# Mutating a minibinder against DNA polymerase III subunit chi

The starting design is a helical minibinder of 85 residues that rests its first two helices against the target, DNA polymerase III subunit chi from Pseudomonadota. All structures and effects on binding here are computed, not measured.

Target: MRVDFYEMGGRFTDPLYVAGVLVSKAWPATRDIAIVGTPADLAKLDDQLWEMPEGRFLPHERGASSAPIRLLDAAPDEADILINLDPASPLPDGRFQRVLEIVPPDEALKRKLRERWMAWKERGAELQHHVLK

Starting design: QKMSKSEEYLLYIIIFGRQIMKRLEKAKKSKNSEENSYDDEKIMKALAKQMEEIVKKIEESQREKALDIIEALLKEFLSYRKKKK

The predicted pose of the binder on its target:
């Protein structure tokens, strides 16, 4: 299992926008994508996905559904890709090919994400860090 | 159980249909309909084009349900436009 950490910077000031870009690049080559976040963040992302990516629409739904892109307030038992918007959430116990962790610039959240990095490493995940500019 | 490519495309039409209906219902309840009307019409027009392209990828034996969904959405959207005008 691979875990990718996306550190926000430069023009990337909104973690919801980052999640939208990541899911836009993943679908349709990846057909089962779960995005986990707080209810407030998911409501905003649900609306944002009508306006991005430009020129095409992603088949997405909030909640448990058969949609290839699910917006969930807790990690599912499995998906191809899990995108995490909530660094305070517990590490998921499910089966994923990739987990994408979004790292906002806030220092308290960065500390939580460093802890998540170590926890993923202890589980034997292959880790990679990306700096967005 | 694995879905065929045609079944996946039909599923996308079903999902888009649910999302469009939810968005239209939200727009009907909004008291600031003028502010949202241009963006909703542009979004709906672009999505309709995408759904037409997806329908072409659905096997003919499965297209009837997709076309029924599109027809229902068109009727609801035209009703929304008449009420707005």

Binder helix 1 runs from target Arg31, across Pro59 and Glu61, to Asp46 and Asp47. Helix 2 lies against target Trp50 and Phe57. Mutations always refer to the binder.

## Step 1: p.Lys5Pro + p.Leu11Ile + p.Tyr12Phe

Binder Lys5 sits near the like-charged target Arg31, Leu11 touches Ser66, and Tyr12 rests on Trp27, Pro59 and Pro68. Should this variant bind worse than the starting design?

Prediction: Yes, far worse, with no reliable placement on the target. Proline may disturb helix 1, but the three effects cannot be separated.

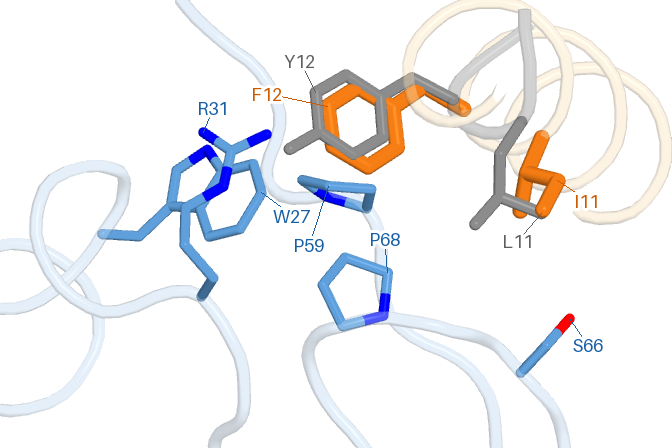
Mutations p.Tyr12Phe and p.Leu11Ile near target Trp27, Pro59 and Ser66, with old side chains gray, new ones orange and target residues blue. Each close-up shows one of several predicted models, with close polar atoms joined by dashes; some don't hold up in repeat predictions, and the text doesn't count them.

## Step 2: p.Arg18Ile + p.Gln19Arg + p.Lys26Phe

Binder Arg18 and Lys26 form salt bridges with target Glu61 and Asp47, while Gln19 touches Trp50 and hydrogen-bonds to the His60 backbone. Suppose all three are replaced: what happens to binding?

Prediction: It probably weakens sharply, and the binder's position becomes uncertain. Trading two salt bridges for hydrophobic groups beside acidic residues may contribute.

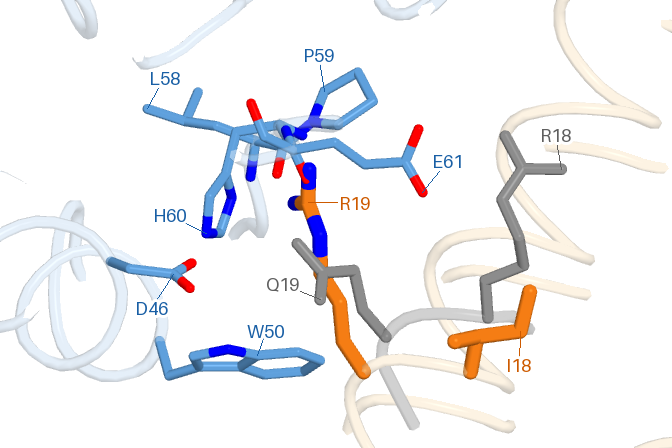
Mutations p.Gln19Arg and p.Arg18Ile, overlaid on the earlier pose, near target Trp50, His60 and Glu61.

## Step 3: p.Leu11Glu

Binder Leu11 lies against target Ser66. Does glutamate here favor or disfavor binding?

Prediction: It disfavors binding. Glu11 keeps the contact and adds a hydrogen bond to Ser66, while binder Ile20 leaves target Trp50. One hydrogen bond may not repay the cost of partly burying a charge.

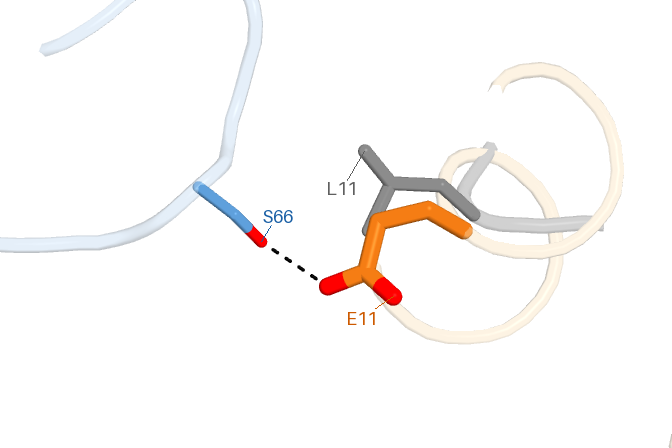
Mutation p.Leu11Glu beside target Ser66.

## Step 4: p.Ile20Lys + p.Arg23Ala + p.Gln50Phe

Binder Ile20 and Arg23 flank target Trp50, and binder Gln50 touches Arg56 and Phe57, hydrogen-bonding to the latter's backbone. Should this variant bind worse than the best design so far?

Prediction: Yes, much worse, and no dependable complex emerges. Stripping cover from target Trp50 while removing a hydrogen bond could explain it.

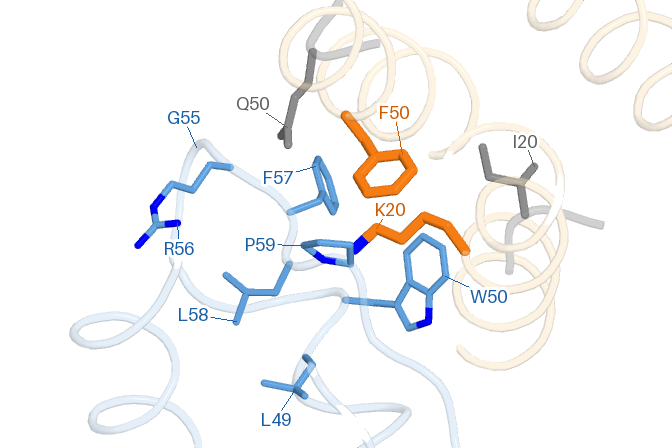
Mutations p.Gln50Phe and p.Ile20Lys, overlaid on the earlier pose, near target Trp50, Arg56 and Phe57.

## Step 5: p.Ile15Leu + p.Arg18Lys + p.Leu47Lys

Binder Ile15 contacts target Pro59, Glu61 and Ala67, Arg18 pairs with Glu61, and Leu47 sits against Trp50 and Phe57. What would these mutations do to binding?

Prediction: It would probably weaken. Leu15 and Lys18 keep their partners. Lys47 hydrogen-bonds to the target backbone at Trp50 and Arg56 but leaves Phe57, and binder Phe16 shifts from Leu58 and Pro59 to Trp50. A charge in this aromatic patch is a plausible cause.

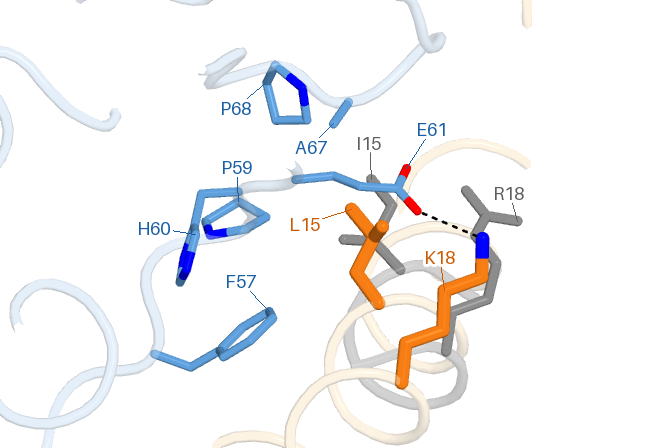
Mutations p.Ile15Leu and p.Arg18Lys near target Pro59, Glu61 and Ala67.

## Step 6: p.Glu8Val + p.Gln19Phe + p.Ala46Gln

Binder Glu8 forms a salt bridge with target Arg31, Gln19 contacts Trp50 and the His60 backbone, and Ala46 touches Phe57. Do these mutations help or hinder binding?

Prediction: They hinder it greatly, leaving the pose unresolved. Valine and phenylalanine side chains cannot make the polar links they replace, which may be part of the cost.

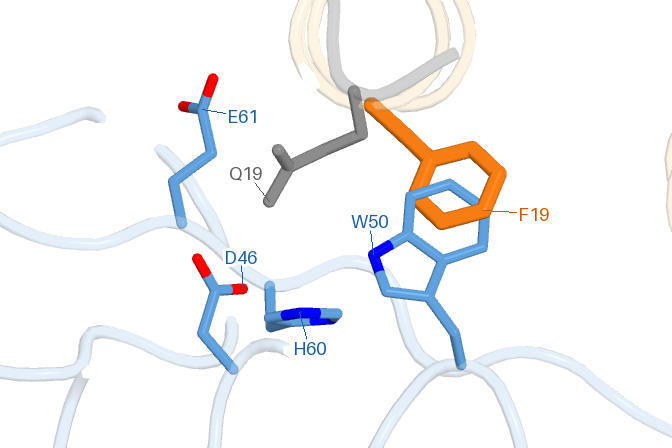
Mutation p.Gln19Phe, overlaid on the earlier pose, near target Trp50 and His60.

## Step 7: p.Asp39Lys

Binder Asp39, in helix 2, has no lasting contact with the target. Should lysine here bind worse than the best design so far?

Prediction: No, it should bind better, and the mutation is carried forward. Lys39 forms a salt bridge with target Glu51, and binder Asp40 gains a hydrogen bond to Trp50. Reversing the charge probably suits this acidic stretch of the target.

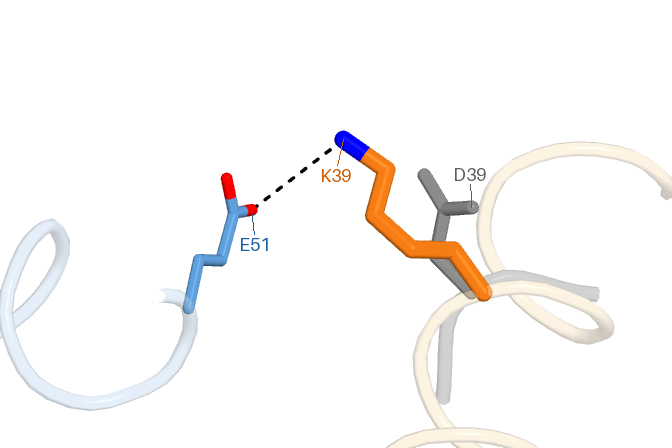
Mutation p.Asp39Lys beside target Glu51.

## Step 8: p.Tyr12Asp + p.Gln19Arg

Binder Tyr12 covers target Trp27, Pro59 and Pro68, and Gln19 bonds to the His60 backbone. Suppose both change: how does binding respond?

Prediction: It likely falls steeply. With no trustworthy structure, contacts cannot show which mutation is responsible.

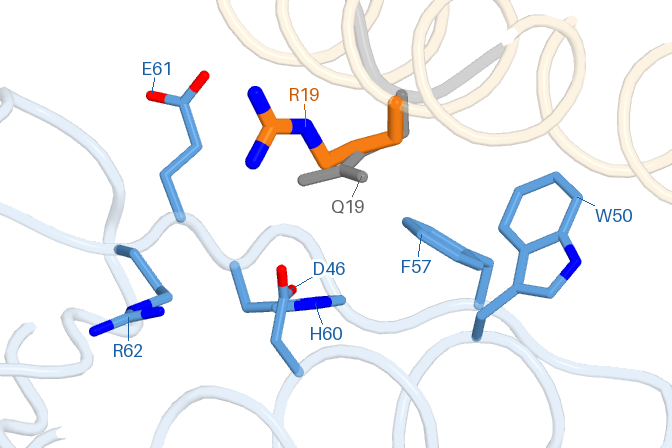
Mutation p.Gln19Arg, overlaid on the earlier pose, near target Asp46, Trp50 and His60.

## Step 9: p.Phe16Val + p.Arg23Lys + p.Ile43Thr

Binder Phe16 lies on target Phe57, Leu58 and Pro59. Arg23 pairs with Asp47 and touches Trp50, and Ile43 meets Trp50 and Glu51. Does this set favor or disfavor binding?

Prediction: It strongly disfavors binding, and the binder finds no settled position. All three side chains shrink, which may hollow out the hydrophobic center of the interface.

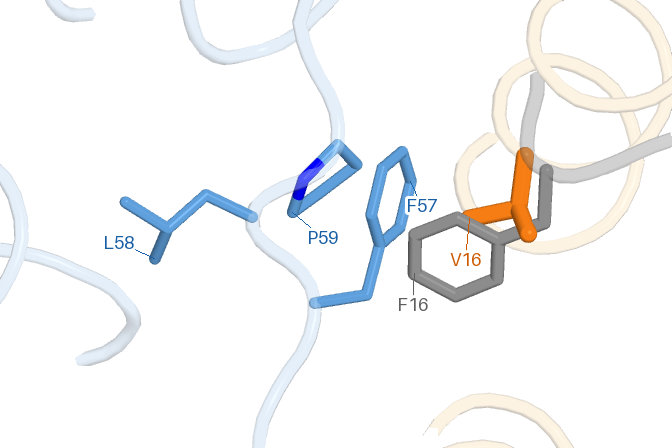
Mutation p.Phe16Val near target Phe57, Leu58 and Pro59.

## Step 10: p.Gln19Arg

Binder Gln19 hydrogen-bonds to the backbone of target His60. Should arginine alone bind worse than the best design so far?

Prediction: Yes, worse. Arg19 keeps that bond, touches target Trp50 and Glu61, and forms a salt bridge with Asp46. However, binder Lys22, Arg23 and Asp40 lose their links to target Asp46, Asp47 and Trp50, respectively. The longer, charged side chain seems to gain contacts at the expense of others.

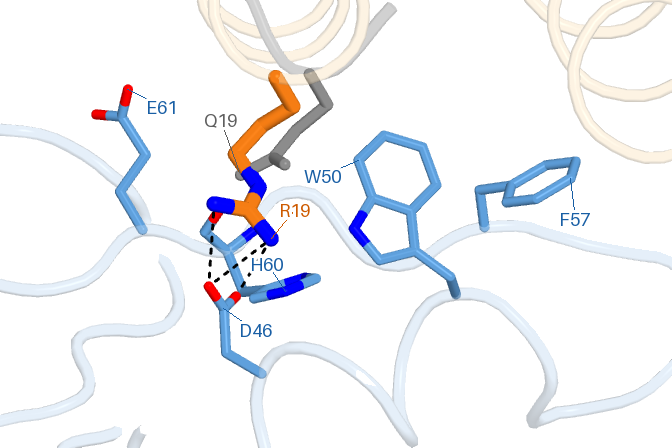
Mutation p.Gln19Arg near target Asp46, Trp50, His60 and Glu61.

## Step 11: p.Gln50Tyr

Binder Gln50 touches target Phe57 and hydrogen-bonds to its backbone. What would tyrosine do to binding?

Prediction: It would probably weaken it. Tyr50 stays on Phe57 without the hydrogen bond. Binder Phe16 slips off target Leu58 and Pro59, and Lys39 loses its salt bridge to Glu51. In this design, the ring appears not to make up for those losses.

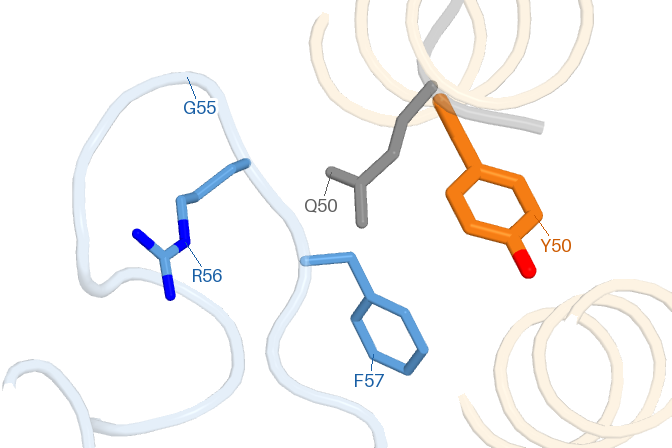
Mutation p.Gln50Tyr near target Arg56 and Phe57.

## Step 12: p.Glu8Gln + p.Ala46Glu + p.Glu64Lys

Binder Glu8 pairs with target Arg31, while Ala46 and Glu64, the latter in helix 3, now have no steady partner. Are these mutations good or bad for binding?

Prediction: They favor binding, and all three are kept. Gln8 hydrogen-bonds to target Arg31, binder Glu46 reaches Phe57, and Lys64 stays off the interface. The added contact with Phe57 may help, but no single mutation can take the credit.

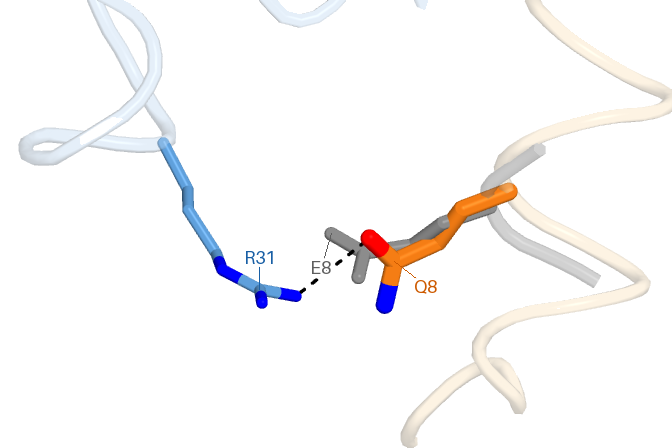
Mutation p.Glu8Gln beside target Arg31.

## Step 13: p.Ile15Trp + p.Gln19Met + p.Leu47Phe

Binder Ile15 fits against target Pro59, Glu61 and Ala67, Gln19 hydrogen-bonds to His60, and Leu47 contacts Trp50 and Phe57. Should this variant bind worse than the best design so far?

Prediction: Yes, far worse, without a credible docking position. The larger rings may crowd the interface, and methionine gives up glutamine's hydrogen bonds.

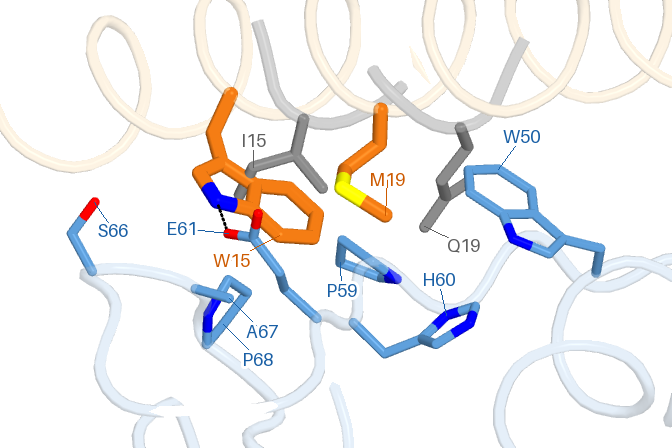
Mutations p.Ile15Trp and p.Gln19Met near target Pro59, His60 and Ala67.

## Step 14: p.Gln19Arg

Binder Gln19 now bonds to both the backbone and the side chain of target His60. Suppose arginine enters this newer design: what happens to binding?

Prediction: It probably drops sharply, and the pose is uncertain. Glutamine's compact amide may fit His60 better, though no contacts are available to explain the size of the drop.

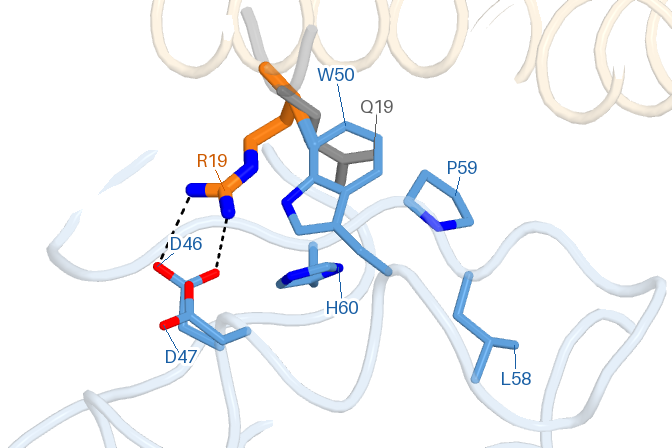
Mutation p.Gln19Arg near target Asp46, Trp50 and His60.

## Step 15: p.Tyr12Asp + p.Gln50Tyr

Binder Tyr12 rests on target Trp27, Pro59 and Pro68, and Gln50 touches Phe57 and bonds to its backbone. Does this pair favor or disfavor binding?

Prediction: It favors binding, and both mutations are carried forward. Asp12 forms a salt bridge with target Arg31 and still touches Pro59, while Tyr50 lies on Phe57. Binder Gln8 switches to a backbone hydrogen bond with Arg31, and Leu11 reaches Pro68.

Asp12 may supply the negative charge that Arg31 lost in step 12. Both mutations appeared in poorer variants of an earlier design, so context probably matters, and their contributions here remain unseparated.

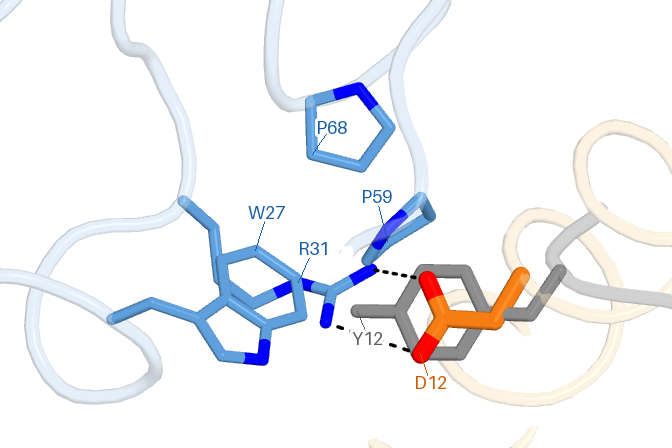
Mutation p.Tyr12Asp near target Trp27, Arg31, Pro59 and Pro68.

## Step 16: p.Gln19Arg + p.Arg23Gln + p.Leu73Val

Binder Gln19 contacts target Trp50 and the His60 backbone, Arg23 engages Asp47 and Trp50, and Leu73 is off the interface. Should this variant bind worse than the best design so far?

Prediction: Yes, much worse, with no convincing arrangement of the two proteins. Losing the salt bridge to target Asp47 may compound the cost of Arg19.

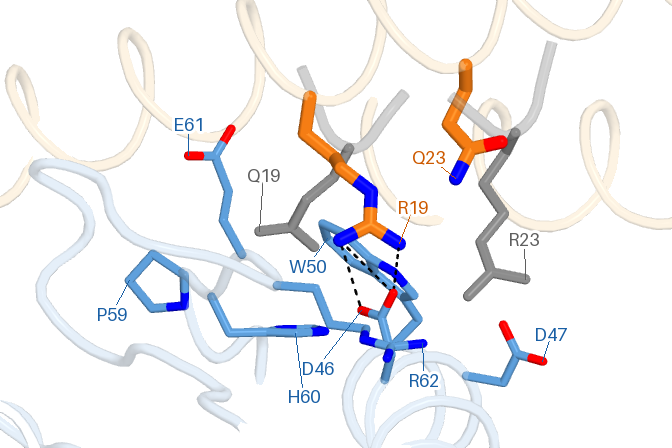
Mutations p.Gln19Arg and p.Arg23Gln near target Asp47, Trp50 and His60.

## Step 17: p.Ser30Ala + p.Ile70Leu

Neither binder Ser30, in a loop, nor Ile70, in helix 3, steadily touches the target. What would these mutations do to binding?

Prediction: Probably very little, and they are not kept. The new residues also stay clear of the target, which likely explains the lack of effect.

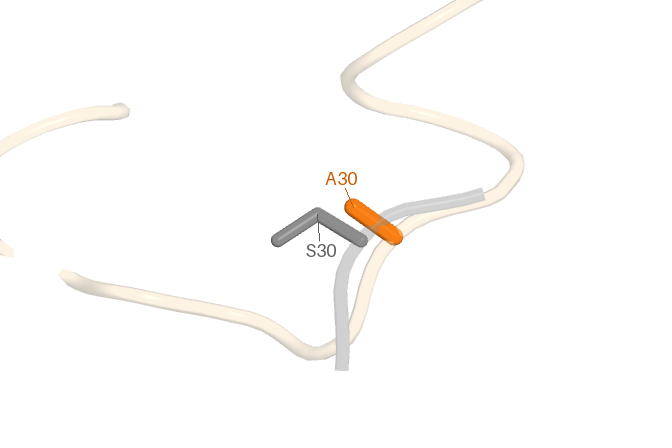
Mutation p.Ser30Ala, with no target residue close enough to draw.

## Step 18: p.Leu47Lys

Binder Leu47 nestles against target Trp50 and Phe57. Does lysine alone help or hinder binding?

Prediction: It hinders binding. Lys47 touches both rings and hydrogen-bonds to the target backbone at Trp50, Pro53 and Arg56, but binder Leu11, Ile15 and Phe16 lose Pro68, His60 and Leu58, respectively. Those bonds probably fail to offset burying a charge and shifting the packing of helix 1.

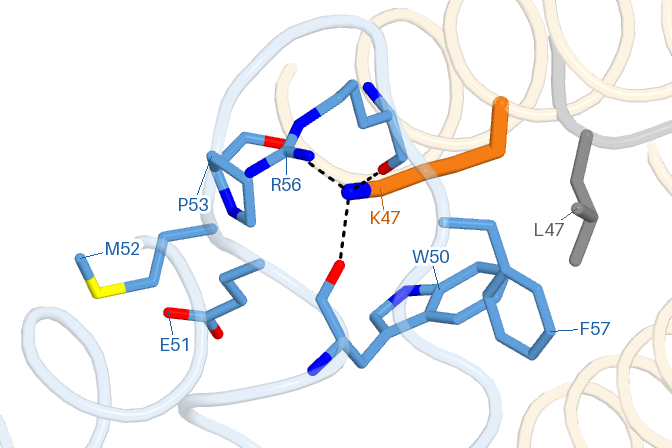
Mutation p.Leu47Lys near target Trp50, Pro53, Arg56 and Phe57.

## Step 19: p.Gln19Arg

Binder Gln19 touches target Trp50 and bonds to the His60 backbone. Should arginine here bind worse than the best design so far?

Prediction: Yes, worse. Arg19 keeps both contacts and adds a salt bridge to target Asp46, but binder Leu11, Ile15 and Met44 lose Pro68, His60 and Trp50, respectively. Again, accommodating arginine seems to unsettle contacts elsewhere.

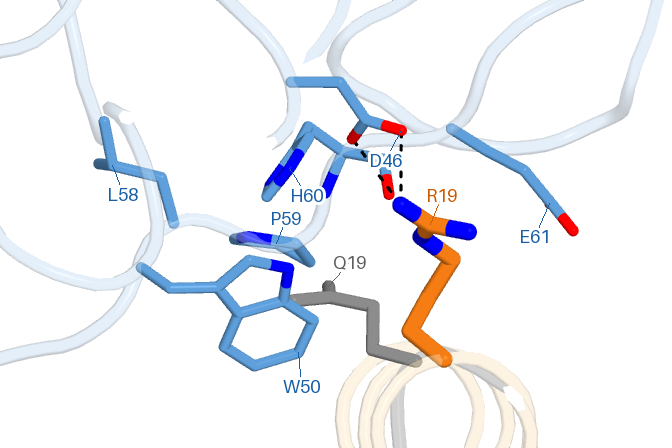
Mutation p.Gln19Arg near target Asp46, Trp50, His60 and Glu61.

## The final design and what the target wants

The best design overall comes from step 15 and carries p.Glu8Gln + p.Tyr12Asp + p.Asp39Lys + p.Ala46Glu + p.Gln50Tyr + p.Glu64Lys. It is predicted to bind far better than the starting design, with a confidently modelled interface.

Final design: QKMSKSEQYLLDIIIFGRQIMKRLEKAKKSKNSEENSYKDEKIMKELAKYMEEIVKKIEESQRKKALDIIEALLKEFLSYRKKKK

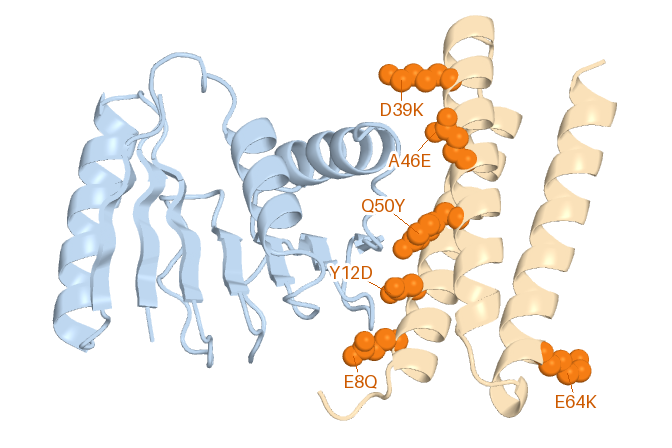
The final complex, with the target pale blue, the binder pale orange and side chains that differ from the start as orange spheres.

The predictions favor a hydrophobic center, with binder Ile15 and Phe16 over target Pro59, Ile43 and Met44 on Trp50, Leu47 against Trp50 and Phe57, and Leu11 at the edge. Position 19 does best as glutamine, bonded to the target His60 backbone.

Around this center they favor complementary charges: binder Arg18, Lys22, Arg23 and Lys39 face target Glu61, Asp46, Asp47 and Glu51, although Lys39 ends up touching its partner without a salt bridge. Binder Asp12 and Gln8 hold target Arg31. Tyr50 on target Phe57 is supported only in combination, as is binder Glu46, which ends near the like-charged target Glu54.

The predictions disfavor arginine at binder position 19, lysine at 47 and glutamate at 11, even though each adds polar contacts. Less certainly, since the mutations came in groups, they argue against shrinking the central side chains or replacing them with bulky rings.